Designing a minibinder against benzoyl-CoA oxygenase component A

A phenylalanine on a strand of bacterial benzoyl-CoA oxygenase component A marks this site, with a helix and several isoleucines nearby. The starting design, a 67-residue minibinder, lays its first helix across this surface and pairs its first strand with a strand of the target.

Target sequence: MSETFSKKVVIHYTAENVEQPIICQLVKRYDLVFNILKARIFPRREGVIVLELSGLKENFDKGILFLKEKGLKVEPLSKSVNQNTDKCVHCGACTAFCPTDALAFDAQTMRVVFDPEKCNGCELCVSACPVRAMEVNLL

Starting design: MSLQEELAEIFSQLIVLVNKSGKGMLEIEAVPTKDGRKYSLKVIDIDPKDKEIKKLVKKFLKIAEKQ

Predicted complex (target, then binder):
Amino acid sequence: MSETFSKKVVIHYTAENVEQPIICQLVKRYDLVFNILKARIFPRREGVIVLELSGLKENFDKGILFLKEKGLKVEPLSKSVNQNTDKCVHCGACTAFCPTDALAFDAQTMRVVFDPEKCNGCELCVSACPVRAMEVNLL
Amino acid sequence: MSLQEELAEIFSQLIVLVNKSGKGMLEIEAVPTKDGRKYSLKVIDIDPKDKEIKKLVKKFLKIAEKQ
């Protein structure tokens, strides 16, 4: 059996895209398990859904293609979040707010380290950073 | 129907209903905890008669936190 593949994706939709139950179709057709990490749903506007999708890699790839064929924009969550290390002063304020420990101190160096694969896109770190080193662009 | 399929159905219905409502905004945030995850849902709803969305939000929370 193939190993279970898991990835966090950002899905941008338009008002026209979501006239059909696309998430239900995705899960059922491609045998994917999903976790909702974040969603901002607005009436008659573009919105964003952040999911963790798990399943066979082949099914994940077909599911992503299905979303794109329906006109949704799909990107890895890791590409929508960034720590600007040139700005970071390693004060650690962000680590107090990060619920997934994607931002944490390295115990040996005492520097703040960002692991984008742990990030859920909550954006709490953006306002916590006094030098605005954290960049989250989910739109 | 599995809990995953039921959750997908509810979530999809919420998206459709909020999109068509002309009012309201739905924000969902999942926060991992030691025992699983917690969900924060904000329904900013100016129309107090939009009962279907509120009903689905309750059902969403009941099912999502069982997983």

All structures and binding effects here are computed predictions, not experimental findings. Each step makes one or more substitutions in the working design, the best binder so far, and is compared with it.

1. Is Lys23Glu favourable or unfavourable for binding? Neither; it is predicted to be neutral. This binder loop position only grazes the target's Pro43 with either side chain, so the reversed charge probably has little to act on. The binder's Ser21 gains a backbone hydrogen bond to the target's Arg44, but the working design stays as it is.

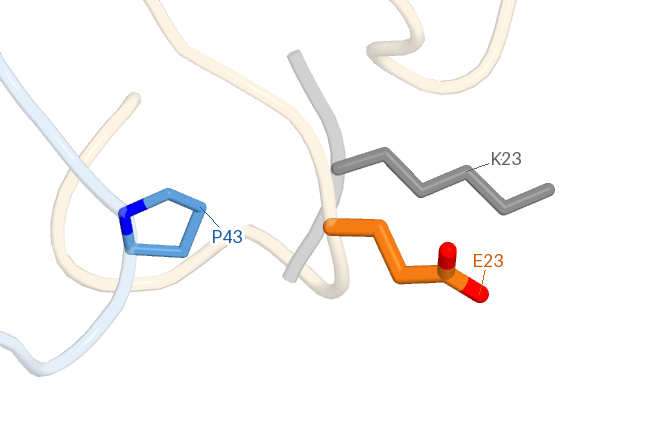
Lys23Glu beside the target's Pro43, with the old side chain in gray, the new one in orange and target residues in blue. Only one of the repeated predictions is pictured each time, with dashes for its possible hydrogen bonds; a bond that most other predictions lack is treated as absent in the text.

2. Does Ala8Leu compromise binding? Yes, predicted binding is weaker, and alanine stays. Ala8, on the binder's first helix, sits against the target's Cys24, Val27 and Phe34. Leucine also reaches Ile23, but the binder's Gln4, Glu9 and Phe11 lose their contacts with the target's Val33, Cys24 and Ile23, respectively. The larger side chain may keep the helix from seating closely.

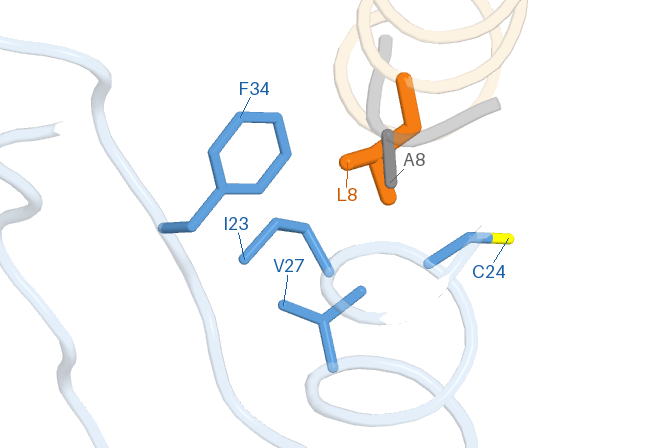
Ala8Leu among the target's Ile23, Cys24, Val27 and Phe34.

3. Is a colleague right that the Arg37Pro variant binds more poorly? No, modelled binding is comparable. Arg37, on the binder's second strand, rests against the target's Asn35, while proline makes no lasting contact. That interaction appears dispensable, though removing it brings no gain, and arginine is retained.

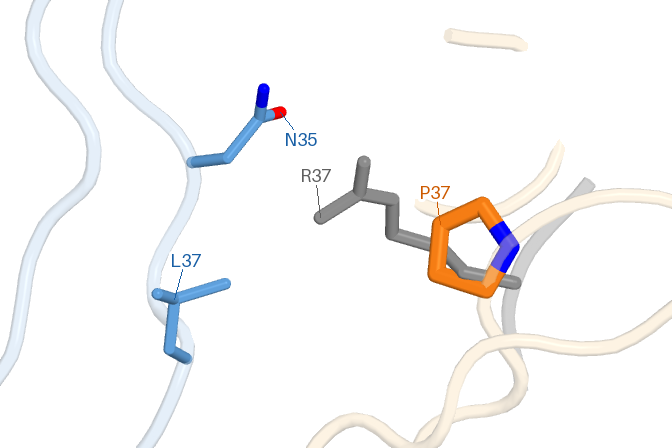
Arg37Pro near the target's Asn35 and Leu37.

4. After Leu26Ile, does the binder attach better? No, it is expected to attach about as before. Leu26, on the binder's first strand, meets the target's Ile41 through both its side chain and a backbone hydrogen bond. Isoleucine, also hydrophobic and well suited to strands, keeps the bond and loses the side-chain contact at no apparent cost. Leucine remains.

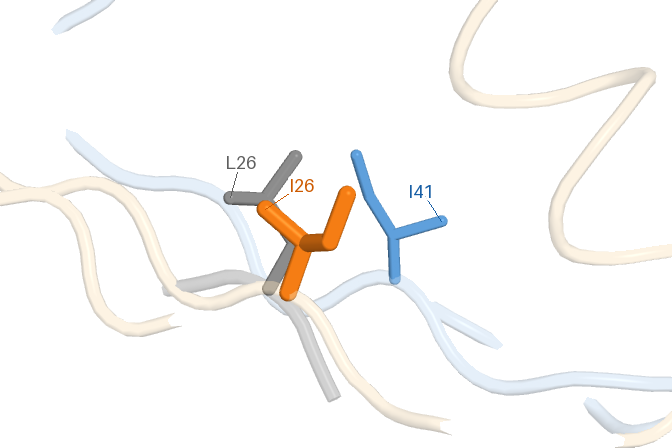
Leu26Ile beside the target's Ile41.

5. True or false: Leu26Arg/Ile28Leu boosts affinity. False; predicted affinity falls, and the pair is dropped. The two positions keep their backbone bonds to the target's Ile41 and Ala39, but their side chains no longer touch those residues. The binder's Asn19 also loses a hydrogen bond to the backbone of the target's Arg44. A charge beside hydrophobic Ile41 is a plausible cause, although this step cannot separate the substitutions.

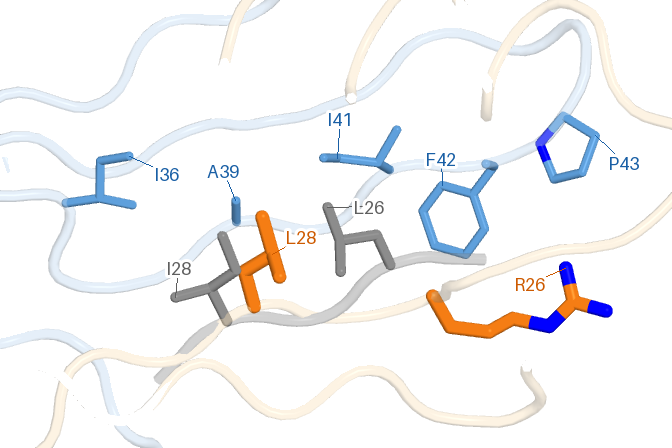
Leu26Arg/Ile28Leu with the target's Ile36, Ala39, Ile41, Phe42 and Pro43.

6. Does Ile28Asn/Glu29Asp help or hurt? Neither, according to the prediction. Asn28 preserves the backbone bond to the target's Ala39 while its side-chain contact shifts to Ile36, and Asp29 forms the same salt bridge with the target's Lys38 as glutamate. With strand pairing and charge conserved, the interface seems to absorb the changes. Neither is carried forward.

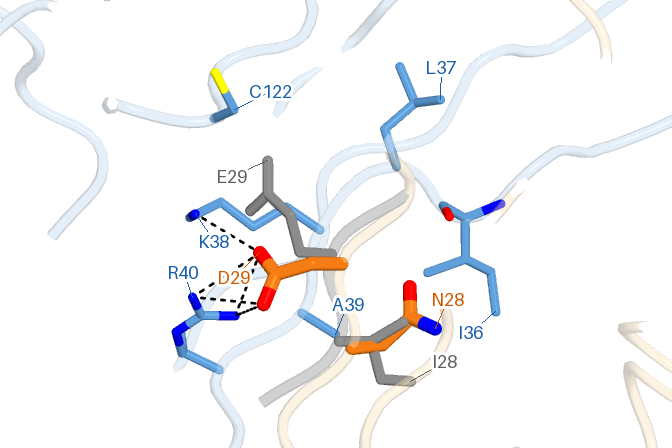
Ile28Asn/Glu29Asp along the target's strand from Ile36 to Arg40, with Cys122 also drawn.

7. Does Ala8Glu weaken binding? Yes, in the model it does, so it is set aside. Glutamate hydrogen-bonds to the backbone of the target's Cys24 and touches Ile23, but leaves Val27, and the binder's Glu9 loses contact with Cys24. The new bond probably cannot repay the cost of fitting a larger, charged group into a close, nonpolar spot.

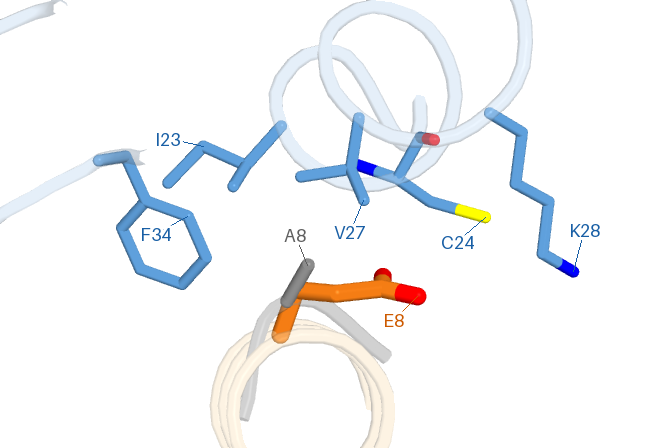
Ala8Glu with the target's Ile23, Cys24, Val27, Lys28 and Phe34.

8. A colleague expects Ala8Thr/Tyr39Phe to bind more poorly; does the prediction agree? It does, and both substitutions are discarded. Threonine adds the target's Ile23 to alanine's contacts, but the binder's Glu9 again comes away from the target's Cys24. Position 39, on the binder's second strand, only brushes the target's Ile36 with either ring. Crowding at position 8 is the likelier cause, though neither change is tested alone.

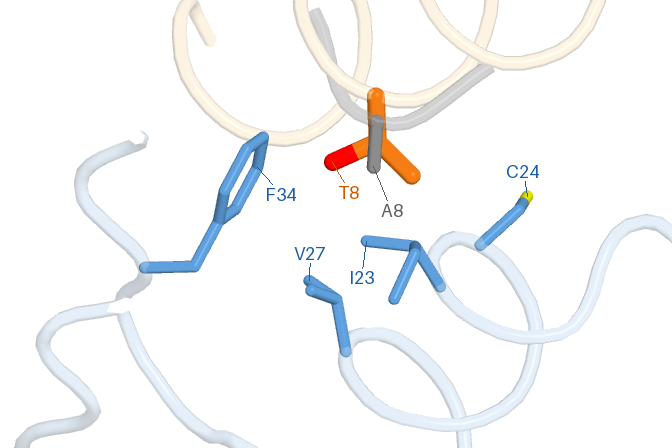
Ala8Thr with the target's Ile23, Cys24, Val27 and Phe34.

9. Does the binder attach better after Ser12Gln? Yes, it is predicted to attach better. Ser12, on the first helix, touches the target's Pro21 and hydrogen-bonds to the backbone of Cys24. Glutamine keeps the Pro21 contact and bonds instead to the backbone of Glu19, while the binder's Ile28 gains contact with the target's Ile36. The longer, neutral amide seems well matched to this target loop, and Gln12 joins the working design.

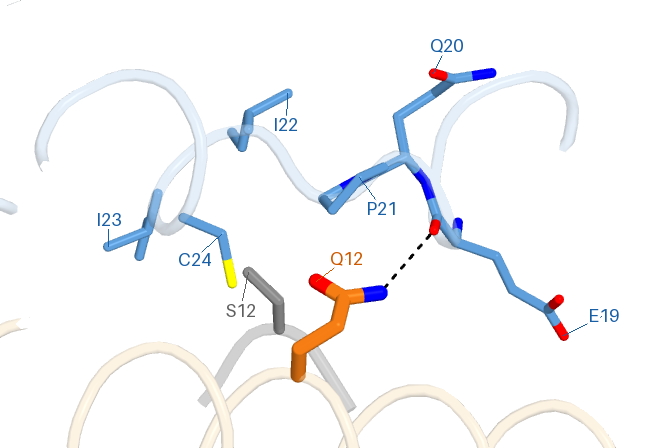
Ser12Gln beside the target's segment from Glu19 to Cys24.

10. True or false: Leu26Lys raises affinity. False; computed affinity goes down, and leucine stays. Lysine keeps the backbone bond to the target's Ile41 but loses the side-chain contact. The binder's Gln12 shifts its hydrogen bonding from the target's Glu19 to Val18 and Gln20, and the binder's Asn19 lets go of that same glutamate. Isoleucine also lost the Ile41 contact without harm, so the long, charged side chain is the more likely problem.

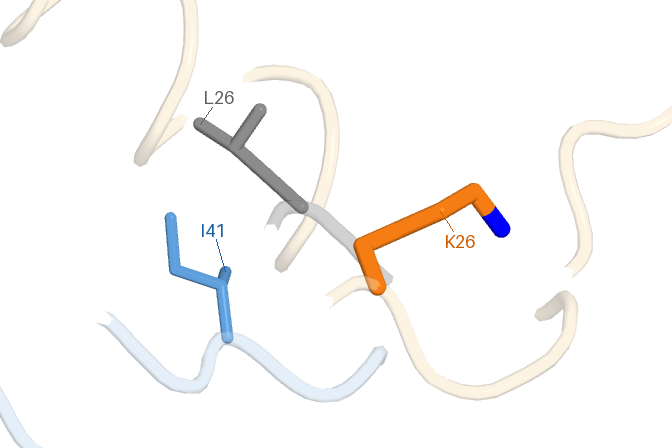
Leu26Lys beside the target's Ile41.

11. Is Glu27Arg favourable or unfavourable? It looks neutral in the model. In the working design, Glu27 on the first strand forms a salt bridge with the target's Arg40, whereas arginine merely skims Ala39. The bridge seems to contribute little, perhaps because water competes for both charges. Glutamate is kept.

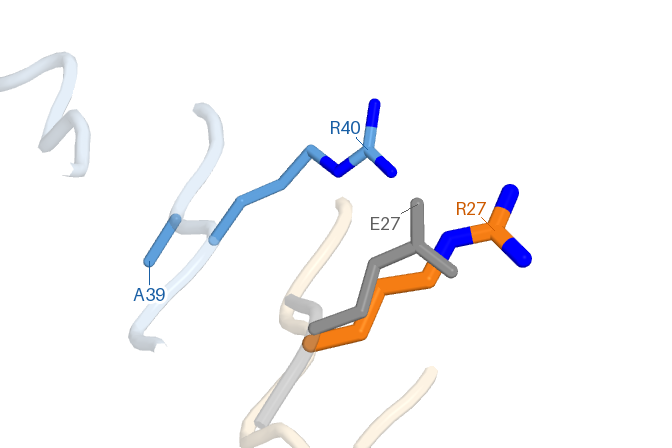
Glu27Arg near the target's Ala39 and Arg40.

12. Does Glu29Leu compromise binding? No, predicted binding is intact. Leucine gives up the salt bridge with the target's Lys38 and instead lies against that lysine and Cys122. Nonpolar contact may roughly replace the charge pair, and the working design is unchanged.

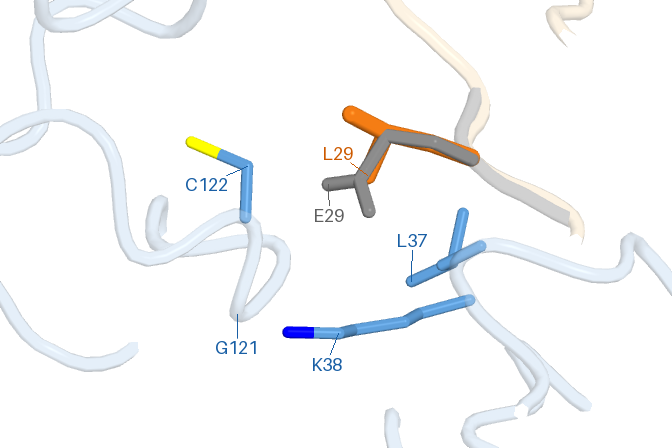
Glu29Leu with the target's Leu37, Lys38, Gly121 and Cys122.

13. Is it true that Ala8Leu, now alongside Gln12, binds more poorly than the working design? Yes, that is the prediction, and alanine is retained. Here alanine touches the target's Ile23, Cys24 and Phe34, and leucine adds Val27. However, the binder's Glu9 loses its salt bridge with the target's Lys28, and its Phe11 and Ile28 come away from the target's Ile23 and Ile36. Again, bulk appears to gain local contact at the expense of the wider fit.

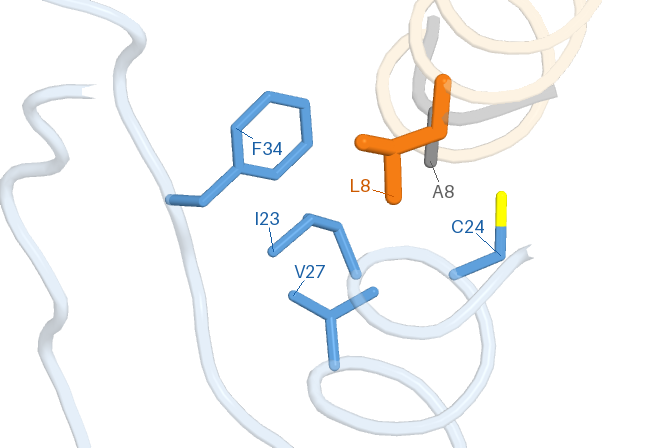
Ala8Leu with the target's Ile23, Cys24, Val27 and Phe34.

14. Does Glu27Met make the binder attach better? No, modelled attachment is about the same, so it is not adopted. Methionine lies along the target's Arg40 in place of the salt bridge. Acidic, basic and nonpolar side chains have performed alike here, suggesting that the position is permissive.

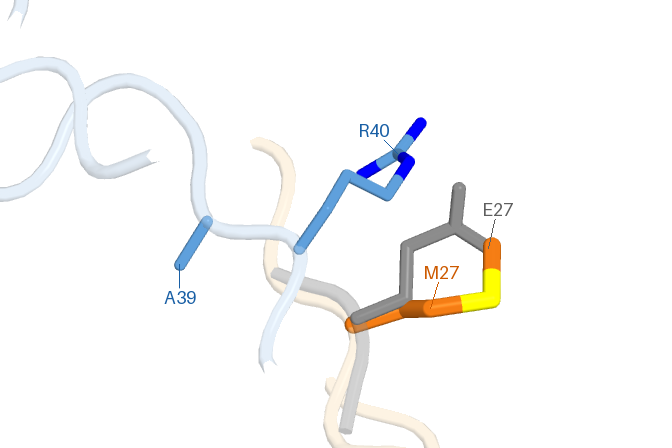
Glu27Met beside the target's Ala39 and Arg40.

15. True or false: Ala8Met/Ile28Val increases affinity. False; expected affinity drops, and neither is kept. Methionine extends to the target's Ile36, but the binder's Leu7 and Phe11 lose contact with the target's Phe34 and Ile23. Val28 keeps isoleucine's contacts with the target's Ile36 and Ala39. Crowding at position 8 fits the earlier steps, though a cost from valine cannot be excluded.

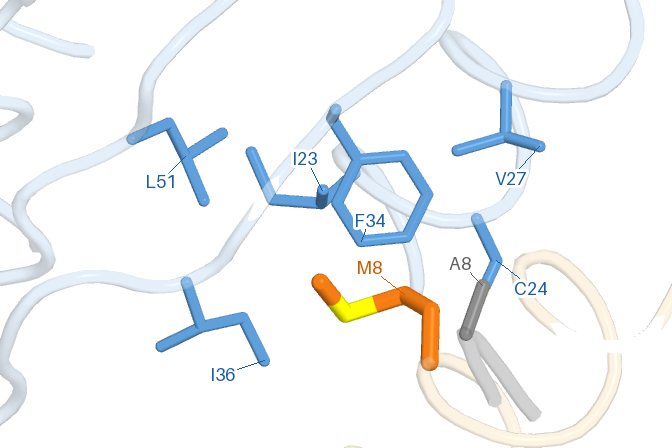
Ala8Met among the target's Ile23, Cys24, Val27, Phe34, Ile36 and Leu51.

16. Is Gln12Asp favourable or unfavourable for binding? It is predicted to be unfavourable, so glutamine stays. Aspartate still touches the target's Pro21 and hydrogen-bonds to the backbone of Ile23 and Cys24, but the link to Glu19 is gone. The binder's Asn19 loses its hold on that target residue too. Like serine, aspartate is probably too short to reach it, and a carboxylate cannot donate a hydrogen bond as glutamine can.

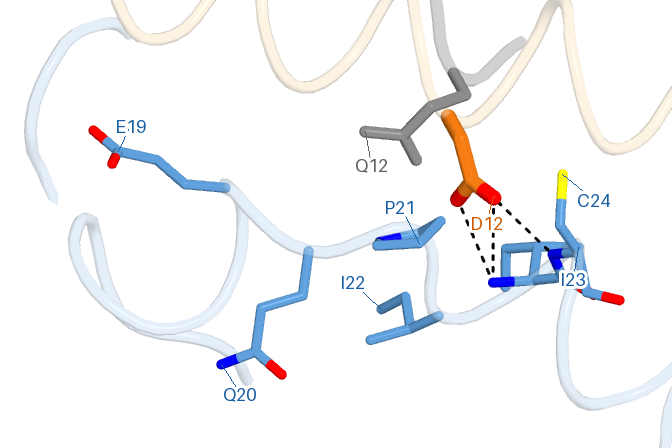
Gln12Asp beside the target's segment from Glu19 to Cys24.

17. Does Glu29Thr/Arg37Met compromise binding? It doesn't; it strengthens predicted binding, and both substitutions enter the working design. Thr29 replaces the salt bridge to the target's Lys38 with a hydrogen bond and nestles against Lys38 and Cys122, while the binder's Glu27 takes up a salt bridge with that lysine. Met37 gives up arginine's bonds to the target's Asn35 and Glu52 and only grazes Leu37. Threonine suits strands and combines polar with nonpolar contact, which may help, but neither substitution can be credited alone.

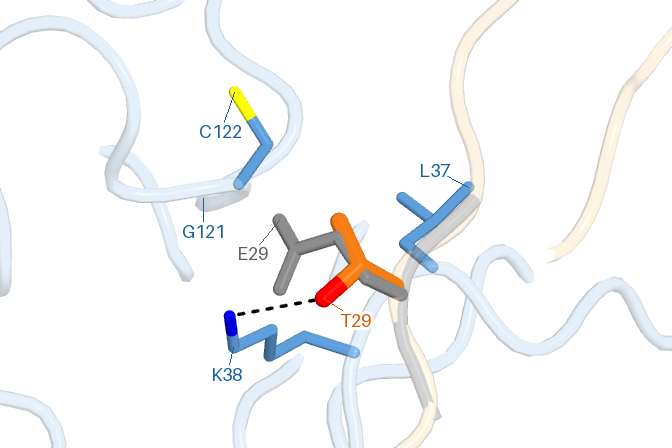
Glu29Thr with the target's Leu37, Lys38, Gly121 and Cys122.

The best design overall carries Ser12Gln/Glu29Thr/Arg37Met. It is predicted to bind far better than the starting design, and its interface is modelled with confidence.

Final design: MSLQEELAEIFQQLIVLVNKSGKGMLEITAVPTKDGMKYSLKVIDIDPKDKEIKKLVKKFLKIAEKQ

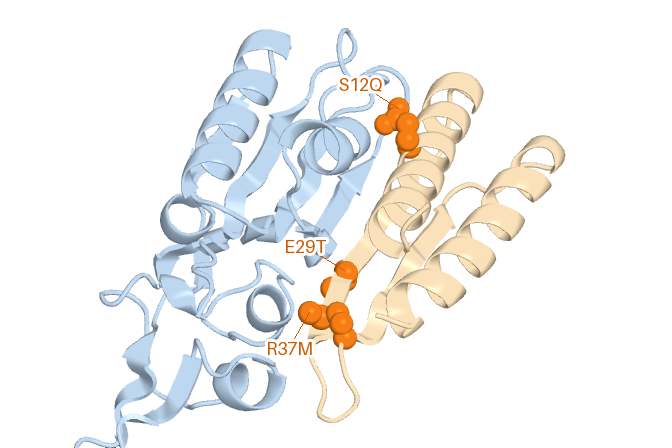
The final complex, with the target in pale blue, the binder in pale orange and the side chains that differ from the start as orange spheres.

Against this target, the predictions favor a closely seated helix beside a paired strand. On the binder's helix, Leu7, Phe11 and Ile15 cover the target's hydrophobic Phe34, Ile23, Ile36 and Ile41, though these binder residues were never varied. Position 8 is best left as alanine, since every variant with something larger fared worse. Position 12 favors glutamine, long and neutral enough to bond to the backbone of the target's Glu19, over serine or aspartate.

On the binder's strand, positions 26, 28 and 30 make backbone bonds to the target's Ile41, Ala39 and Leu37. The predictions favor leucine or isoleucine at 26, while 27 accepts varied chemistry and 28 appears to have some latitude. Threonine at 29, facing the target's Lys38 and Cys122, is favored in combination with methionine at 37. The changes to avoid are bulk at 8, a short acid at 12 and a long, positively charged side chain at 26.